Researcher: A tyrosine on one helix of urease subunit gamma sits amid the surface our nanobody faces. The target sequence is MDLRPFPFPLRQRGELLVDPRVEPRARLARGVKLNHPEAIALITDYVVEGARDGRSVADLMQAGAHVITKDQCMDGIPEMIHDVQVEATFPDGTKLVTVHHPIR

The starting nanobody, numbered sequentially rather than by an antibody scheme, is QVQLVESGGGPVEAGGSLRLSCAASGRTYRIYSMAWFRQAPGKEREFLSVLGLLSGKTSIADSVKGRFTMSRDPAKITVYLQMNGLKPEDTAVYYCAASNNAGVPIGITSDEYYDWGQGTQVTVSS

Folding the sequences together gives this model.
């Protein structure tokens, strides 16, 4: 449960709690580019919910890189985010999911 | 529960065009991709196109590339299939489907999709 230097979703949001189902999705619907915490929140939420659905680690690692695109993020954000690591609860236990190069 | 409702089907002459719509309602926050399939009588269900709802990226089957395009309404959970140059062999029931897989392209089998619409009939006469 102790991930270093890999933040949990709350840590990725910094000083704010970001609900990825509302705020980042609303920005995308308006055509507004995502900032760093919004991008992390969307990818993290995808992985967390997929784990609860019983999807495999391998599937989530691959699919997590397709949630959002480079053009949907503010300049520089895709290059700052090399990996998103999520400690997620699966039906059979807690596992680490790493999405490499998540914004393409 | 997610509900998918297709519309826009009907009879059309060969060479004509139709635009199908699929509106999603209910618990739509779990939908990451939507796809179009079709099934002609006595045939297997055929994948046509998939769109990632957040990314906006599409993939389309080779059999209809150049004639069919998939798009979405950015303001709501609605996807479209624009069908041009229709042929009698395009006659089928067209189905909308939804998945929690964000990948595009993703799996082209019906097993990848957990919600399905009722279907809309497209009939192409010569």
């Amino acid at each position: 449960m102790d991930l270093r230097p890999f933040p949990f979703p709350l840590r990725q949001r910094g000083e704010l709690l970001v609900d990825p189902r509302v705020e980042p999705r609303a920005r995308l619907a308006r055509g507004v580019k995502l900032n760093h915490p919004e991008a992390i929140a969307l990818i993290t939420d995808y992985v967390v919910e997929g784990a609860r659905d019983g999807r495999s680690v391998a599937d989530l690692m691959q699919a997590g890189a397709h949630v959002i695109t480079k053009d949907q993020c503010m300049d520089g954000i895709p290059e700052m985010i090399h990996d998103v690591q999520v400690e997620a609860t699966f039906p059979d236990g807690t596992k680490l999911v790493t999405v490499h190069h998540p914004i393409r | 529960q997610v509900q998918l409702v297709e519309s826009g089907g009907g009879p059309v002459e060969a060479g004509g065009s139709l635009r199908l719509s699929c509106a999603a309602s209910g618990r739509t926050y779990r939908i990451y991709s939507m796809a179009w399939f079709r099934q002609a009588p006595g045939k297997e269900r055929e994948f046509l196109s998939v769109l990632g709802l957040l990314s906006g990226k599409t993939s389309i089957a080779d059999s209809v590339k150049g004639r069919f395009t998939m798009s979405r309404d950015p303001a709501k959970i609605t996807v479209y299939l624009q069908m041009n140059g229709l042929k009698p062999e395009d006659t089928a029931v067209y189905y909308c489907a939804a998945s929690n897989n964000a990948g595009v392209p993703i799996g082209i089998t019906s097993d990848e999709y957990y919600d399905w619409g009722q279907g809309t009939q497209v009939t192409v006469s010569s």

Modeller: That tyrosine is target Y46. Every structure and binding outcome here is computed, not measured.

Researcher: The first step is Y to T at position 32 in CDR1. The binder's tyrosine hydrogen-bonds to target R25 and rests against Y46. Is predicted binding stronger or weaker?

Modeller: Much weaker, with no reliable pose. Threonine is probably too short to do either job.

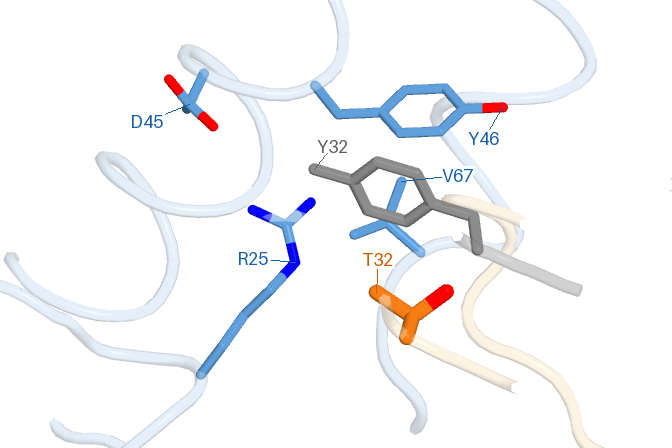
Y to T at position 32 near target R25 and Y46, with old side chains gray, new ones orange and target residues blue. Each close-up shows one of several predicted models, with close polar atoms joined by dashes; the description keeps to bonds found in a majority of the models.

Researcher: Next, in CDR3, N to P at position 100 and A to P at position 102. Both backbones hydrogen-bond to target Y46; N100 also bonds to R55 and D53, while A102 touches Y46 and V67. Is the target held less tightly?

Modeller: Yes, in the prediction. P102 adds target A63 and H66 but loses its hydrogen bond, and P100 keeps only the bond to Y46. Extra packing apparently cannot replace those bonds, though neither mutation is isolated.

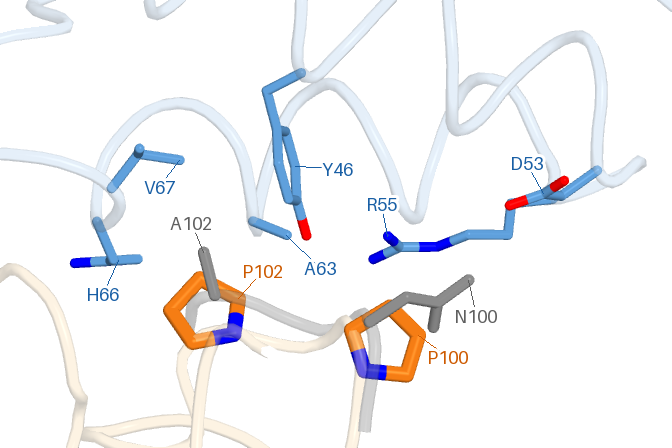
Prolines at positions 100 and 102 near target Y46, D53 and R55.

Researcher: Is L to H at position 54 in CDR2 an upgrade? The leucine lies against target L28 and V67, its backbone bonding to Q72.

Modeller: No, a large predicted downgrade, without a dependable pose. A polar ring probably suits this greasy patch poorly.

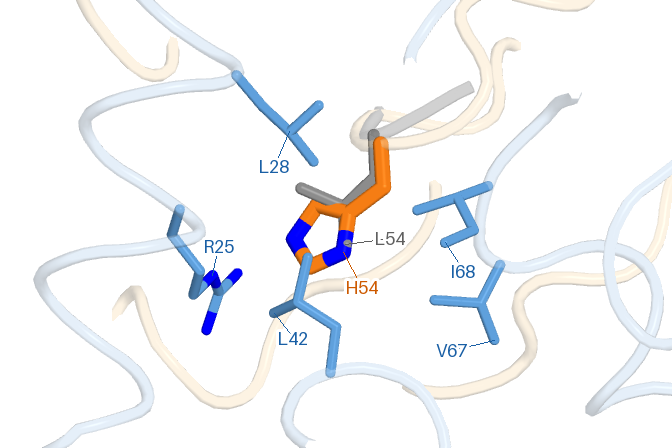
L to H at position 54 near target L28 and V67.

Researcher: Where does P to S at position 105 land? This CDR3 proline makes no lasting target contact.

Modeller: On par with the starting design in predicted binding. Serine makes none either, which may explain the tolerance.

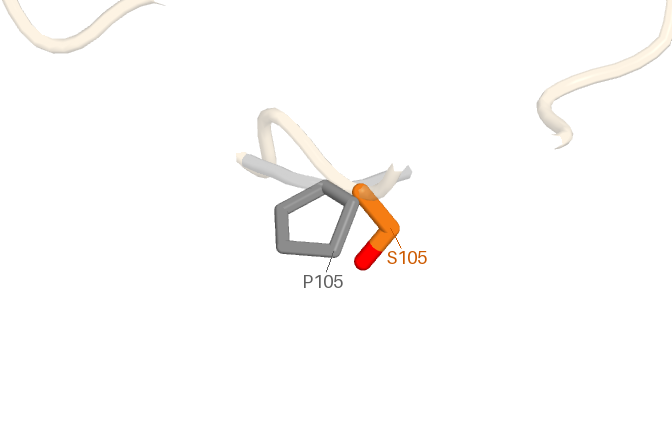
P to S at position 105, with no target residue close enough to draw.

Researcher: What is the verdict on G to L at position 103? This CDR3 glycine only grazes target A63 and H66.

Modeller: Favourable; predicted binding goes up, making this the current lead. Leucine settles against target Q62, A63 and H66, probably covering helix surface that glycine, lacking a side chain, leaves open.

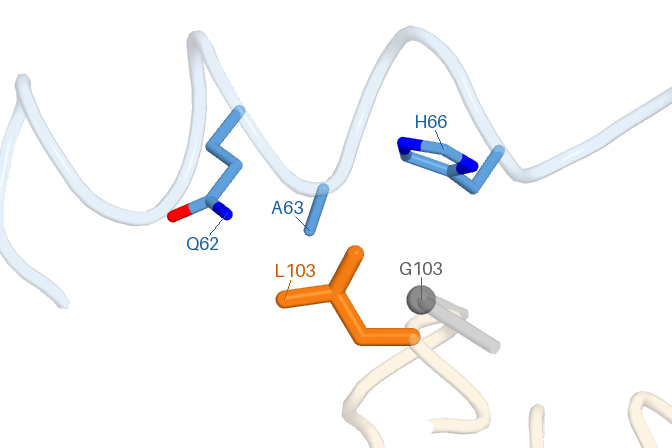
G to L at position 103 beside target Q62, A63 and H66.

Researcher: Now L to I at position 54, where leucine touches target R25, L28 and V67 and bonds to Q72. Stronger or weaker?

Modeller: Neither; predicted binding is equivalent, so leucine stays. Isoleucine loses L28 but keeps the rest, suggesting a similarly sized aliphatic side chain suffices.

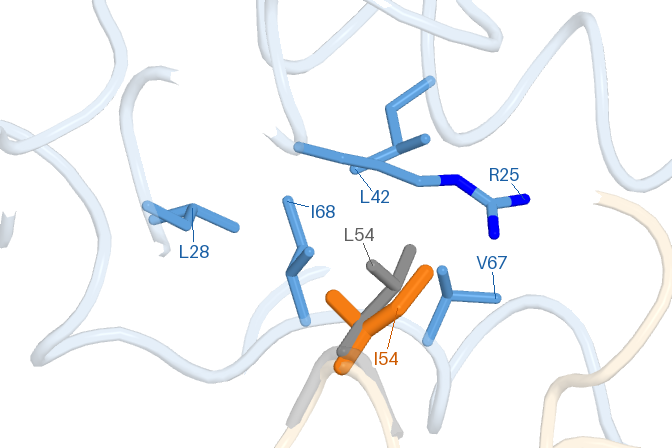
L to I at position 54 near target R25, L28 and V67.

Researcher: Take K to R at position 57 in CDR2 with A to P at position 102. The lysine touches target T69; the alanine bonds to Y46 and contacts Y46, H66 and V67. Does the grip loosen?

Modeller: Yes, greatly, in the model. R57 keeps T69 and gains a hydrogen bond to the backbone of target R104. However, P102 loses its Y46 bond, binder N100 loses target D53, and binder N101 leaves R55. That CDR3 disturbance may be responsible.

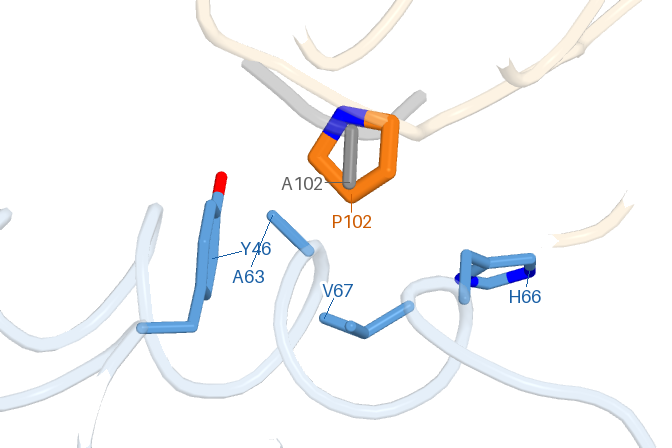
A to P at position 102 near target Y46, H66 and V67.

Researcher: Is A to P at position 102 alone an upgrade, replacing that same Y46-bonded alanine?

Modeller: No, a large predicted downgrade. Proline adds target A63, but the same CDR3 contacts vanish, and binder L54 leaves L28. Proline has no backbone NH to donate and restricts the loop, which probably explains why it does such damage alone.

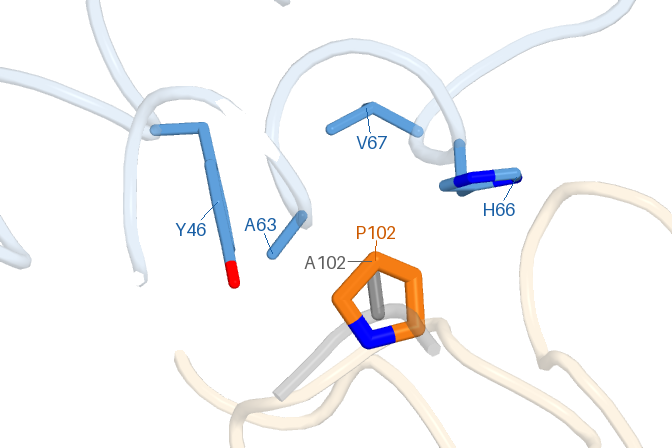
A to P at position 102 near target Y46 and A63.

Researcher: Where does N to Y at position 100 with N to E at position 101 land? Binder N100 bonds to target Y46, R55 and D53, and N101 leans on R55.

Modeller: Far below the current lead in the prediction, with no trustworthy pose. Tyrosine may crowd the site, or glutamate may be repelled by nearby target acids; the effects cannot be separated.

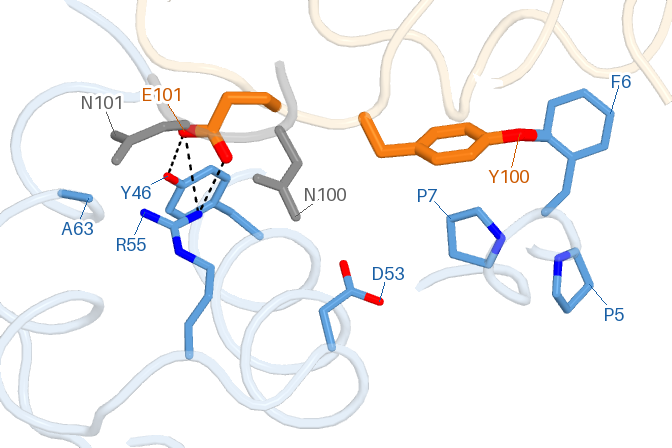
N to Y at position 100 and N to E at position 101 near target Y46, D53 and R55.

Researcher: Your verdict on Y to S at position 29? This CDR1 tyrosine touches target R21, and its backbone bonds to R25.

Modeller: Neutral; predicted binding is flat, and tyrosine stays. Serine merely brushes R25, so those contacts seem to contribute little.

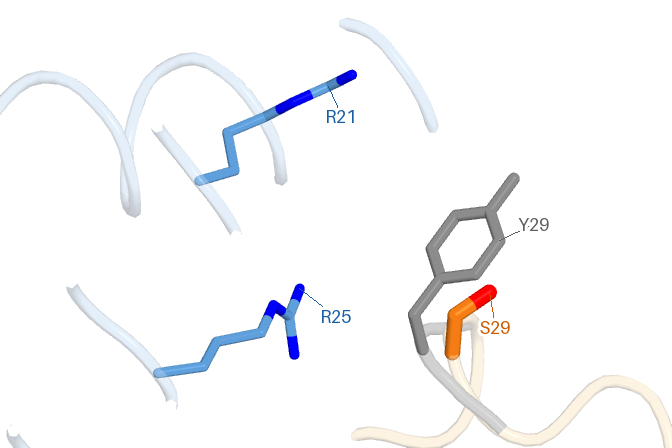
Y to S at position 29 near target R21 and R25.

Researcher: Now K to R at position 57 with I to K at position 106 in CDR3. The old lysine touches target T69; the isoleucine has no persistent contact. Stronger or weaker?

Modeller: Predicted stronger, so both join L103 in the current lead. R57 keeps T69 and bonds to target R104's backbone, K106 makes no stable contact, and binder N101 eases off R55. Arginine's reach and extra hydrogen-bond donors plausibly help, but neither mutation is tested alone.

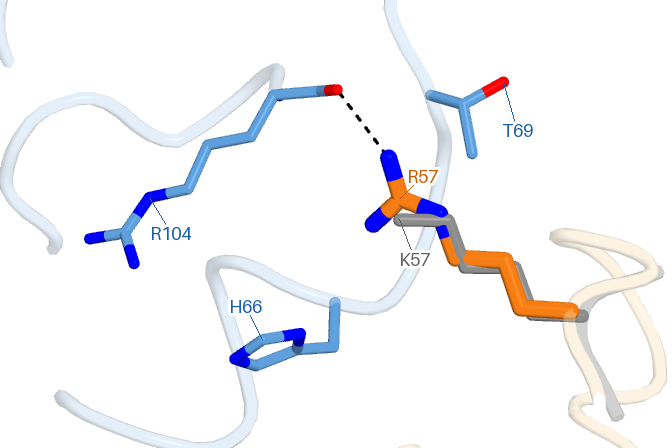
K to R at position 57 near target T69 and R104.

Researcher: Consider L to Y at position 54 with N to Y at position 101. The leucine touches target R25 and L28 and bonds to Q72; the asparagine skims Y46, R55, D59 and A63. Is the target bound less tightly?

Modeller: Yes, far less in the model, and no convincing pose emerges. A ring at 54 may fit badly, as with histidine, but Y101 could also be responsible.

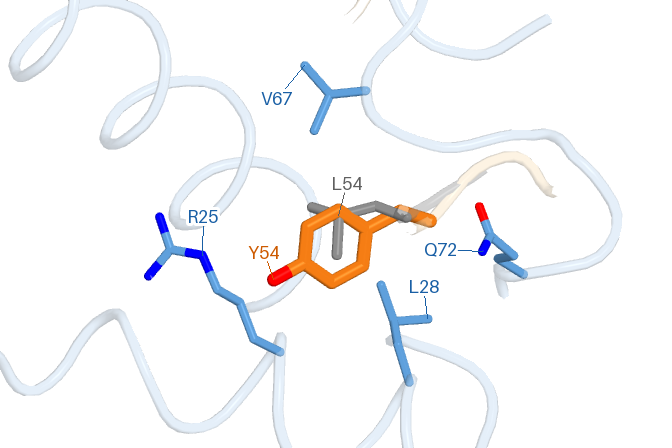
L to Y at position 54 near target R25, L28 and Q72.

Researcher: Is N to D at position 100 an upgrade? The asparagine bonds to target D53, rests on R55, and makes backbone bonds to Y46 and R55.

Modeller: No, more of a predicted sidegrade, so asparagine stays. Aspartate keeps the backbone bonds and forms a salt bridge with R55, but puts negative charge beside D53. Attraction and repulsion probably cancel.

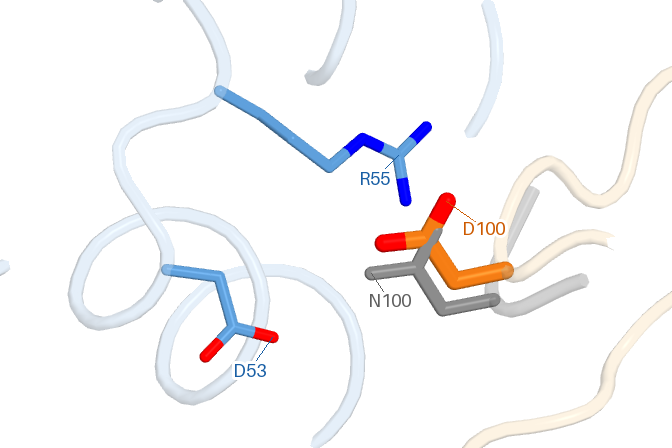
N to D at position 100 near target D53 and R55.

Researcher: Where does Y to S at position 29 with N to F at position 101 land? Binder Y29 now only bonds to target R25 through its backbone, and N101 lightly touches Y46, R55, D59 and A63.

Modeller: Far below the current lead in predicted binding. S29 keeps its bond. F101 presses against R55 and D59, while binder L103 loses Q62, A63 and H66, and binder V104 and P105 move onto that helix. Since serine is tolerated earlier, the phenylalanine displacing the loop is the likelier cause.

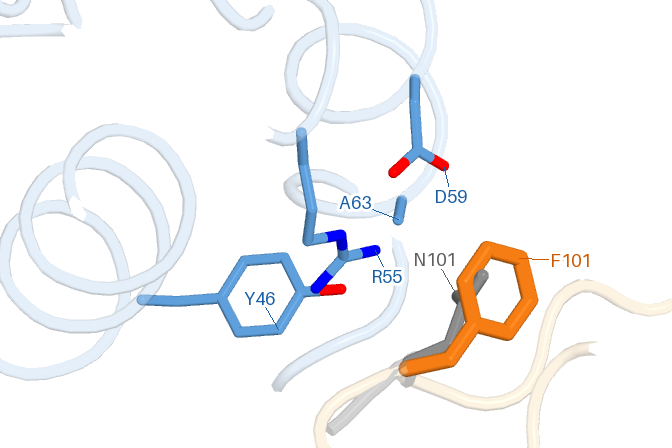
N to F at position 101 near target R55 and D59.

Researcher: What verdict does A to P at position 102 get on the current lead? Alanine still bonds to target Y46 and touches H66 and V67.

Modeller: Unfavourable; predicted binding goes down. Proline again gains A63 while the Y46 bond and binder N100's bond to target D53 disappear, pointing to the same backbone problem.

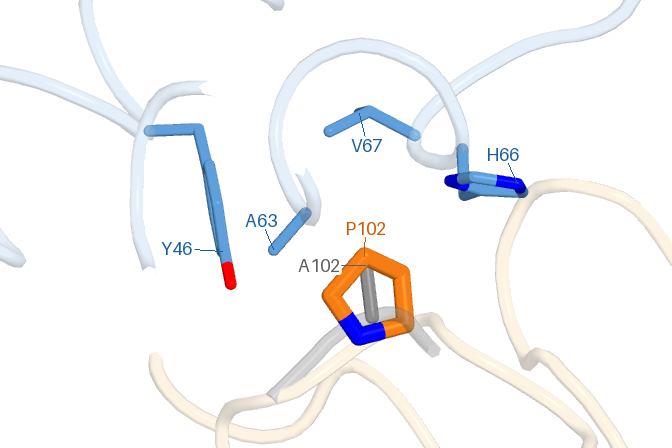
A to P at position 102 beside target Y46, A63 and H66.

Researcher: Next is Y to R at position 32, where tyrosine bonds to target R25 and lies against R25 and Y46. Stronger or weaker?

Modeller: Predicted much weaker, with no credible pose. Arginine would bring positive charge near R25 and, like threonine, lacks the aromatic ring this spot seems to need.

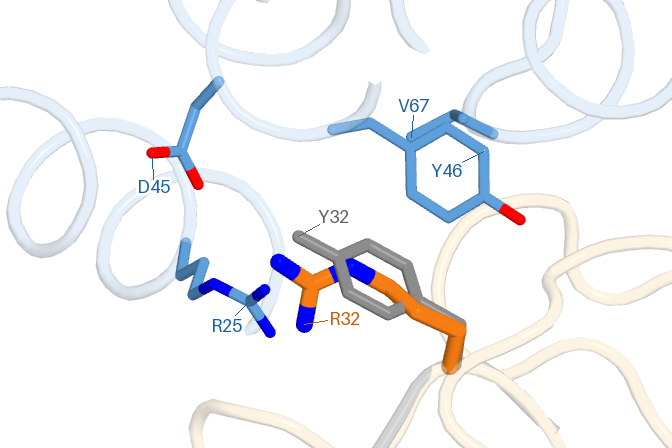
Y to R at position 32, laid onto the earlier design's pose, near target R25 and Y46.

Researcher: Take L to I at position 54 with A to P at position 102. Leucine contacts target R25, L28 and Q72; alanine contacts Y46, H66 and V67. Is the hold looser?

Modeller: Yes, in the prediction. I54 loses L28, P102 gains A63, and the same Y46 and D53 bonds vanish. The outcome resembles proline alone, so isoleucine apparently offers no rescue.

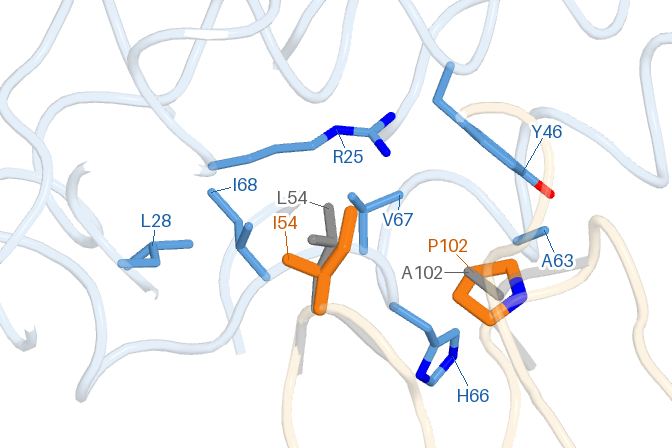
L to I at position 54 and A to P at position 102 near target L28, Y46 and V67.

Researcher: Which design comes out best overall?

Modeller: The one carrying R57, L103 and K106. Its predicted binding is far better than the start's, with moderate confidence in the interface. Its sequence is QVQLVESGGGPVEAGGSLRLSCAASGRTYRIYSMAWFRQAPGKEREFLSVLGLLSGRTSIADSVKGRFTMSRDPAKITVYLQMNGLKPEDTAVYYCAASNNALVPKGITSDEYYDWGQGTQVTVSS

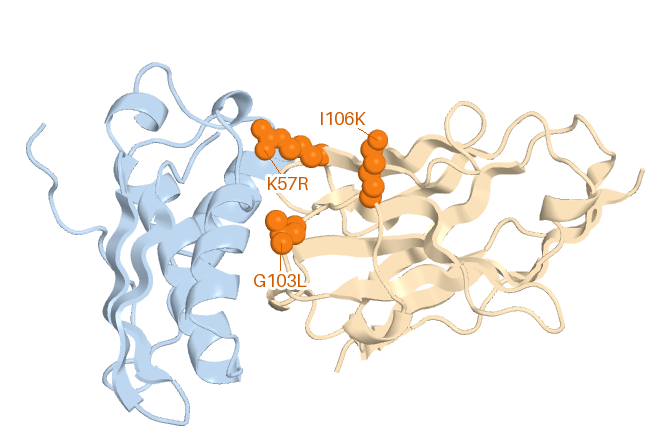
The final complex, target pale blue and binder pale orange, with changed side chains as orange spheres.

Researcher: What does this target want from a binder?

Modeller: The predictions favour surrounding target Y46 with tyrosine at binder position 32 and backbone hydrogen bonds from positions 100 and 102, using asparagine or aspartate at 100 and alanine at 102. They favour leucine at 103 against target Q62, A63 and H66, and leucine or isoleucine at 54. Arginine at 57 is favoured alongside lysine at 106, though their shares are unknown. Binder R30 retains a salt bridge to target D53 but is untested, while positions 29 and 105 tolerate serine. The predictions argue against proline at 102, threonine or arginine at 32 and histidine at 54, and, less certainly, against aromatic rings at 54, 100 or 101.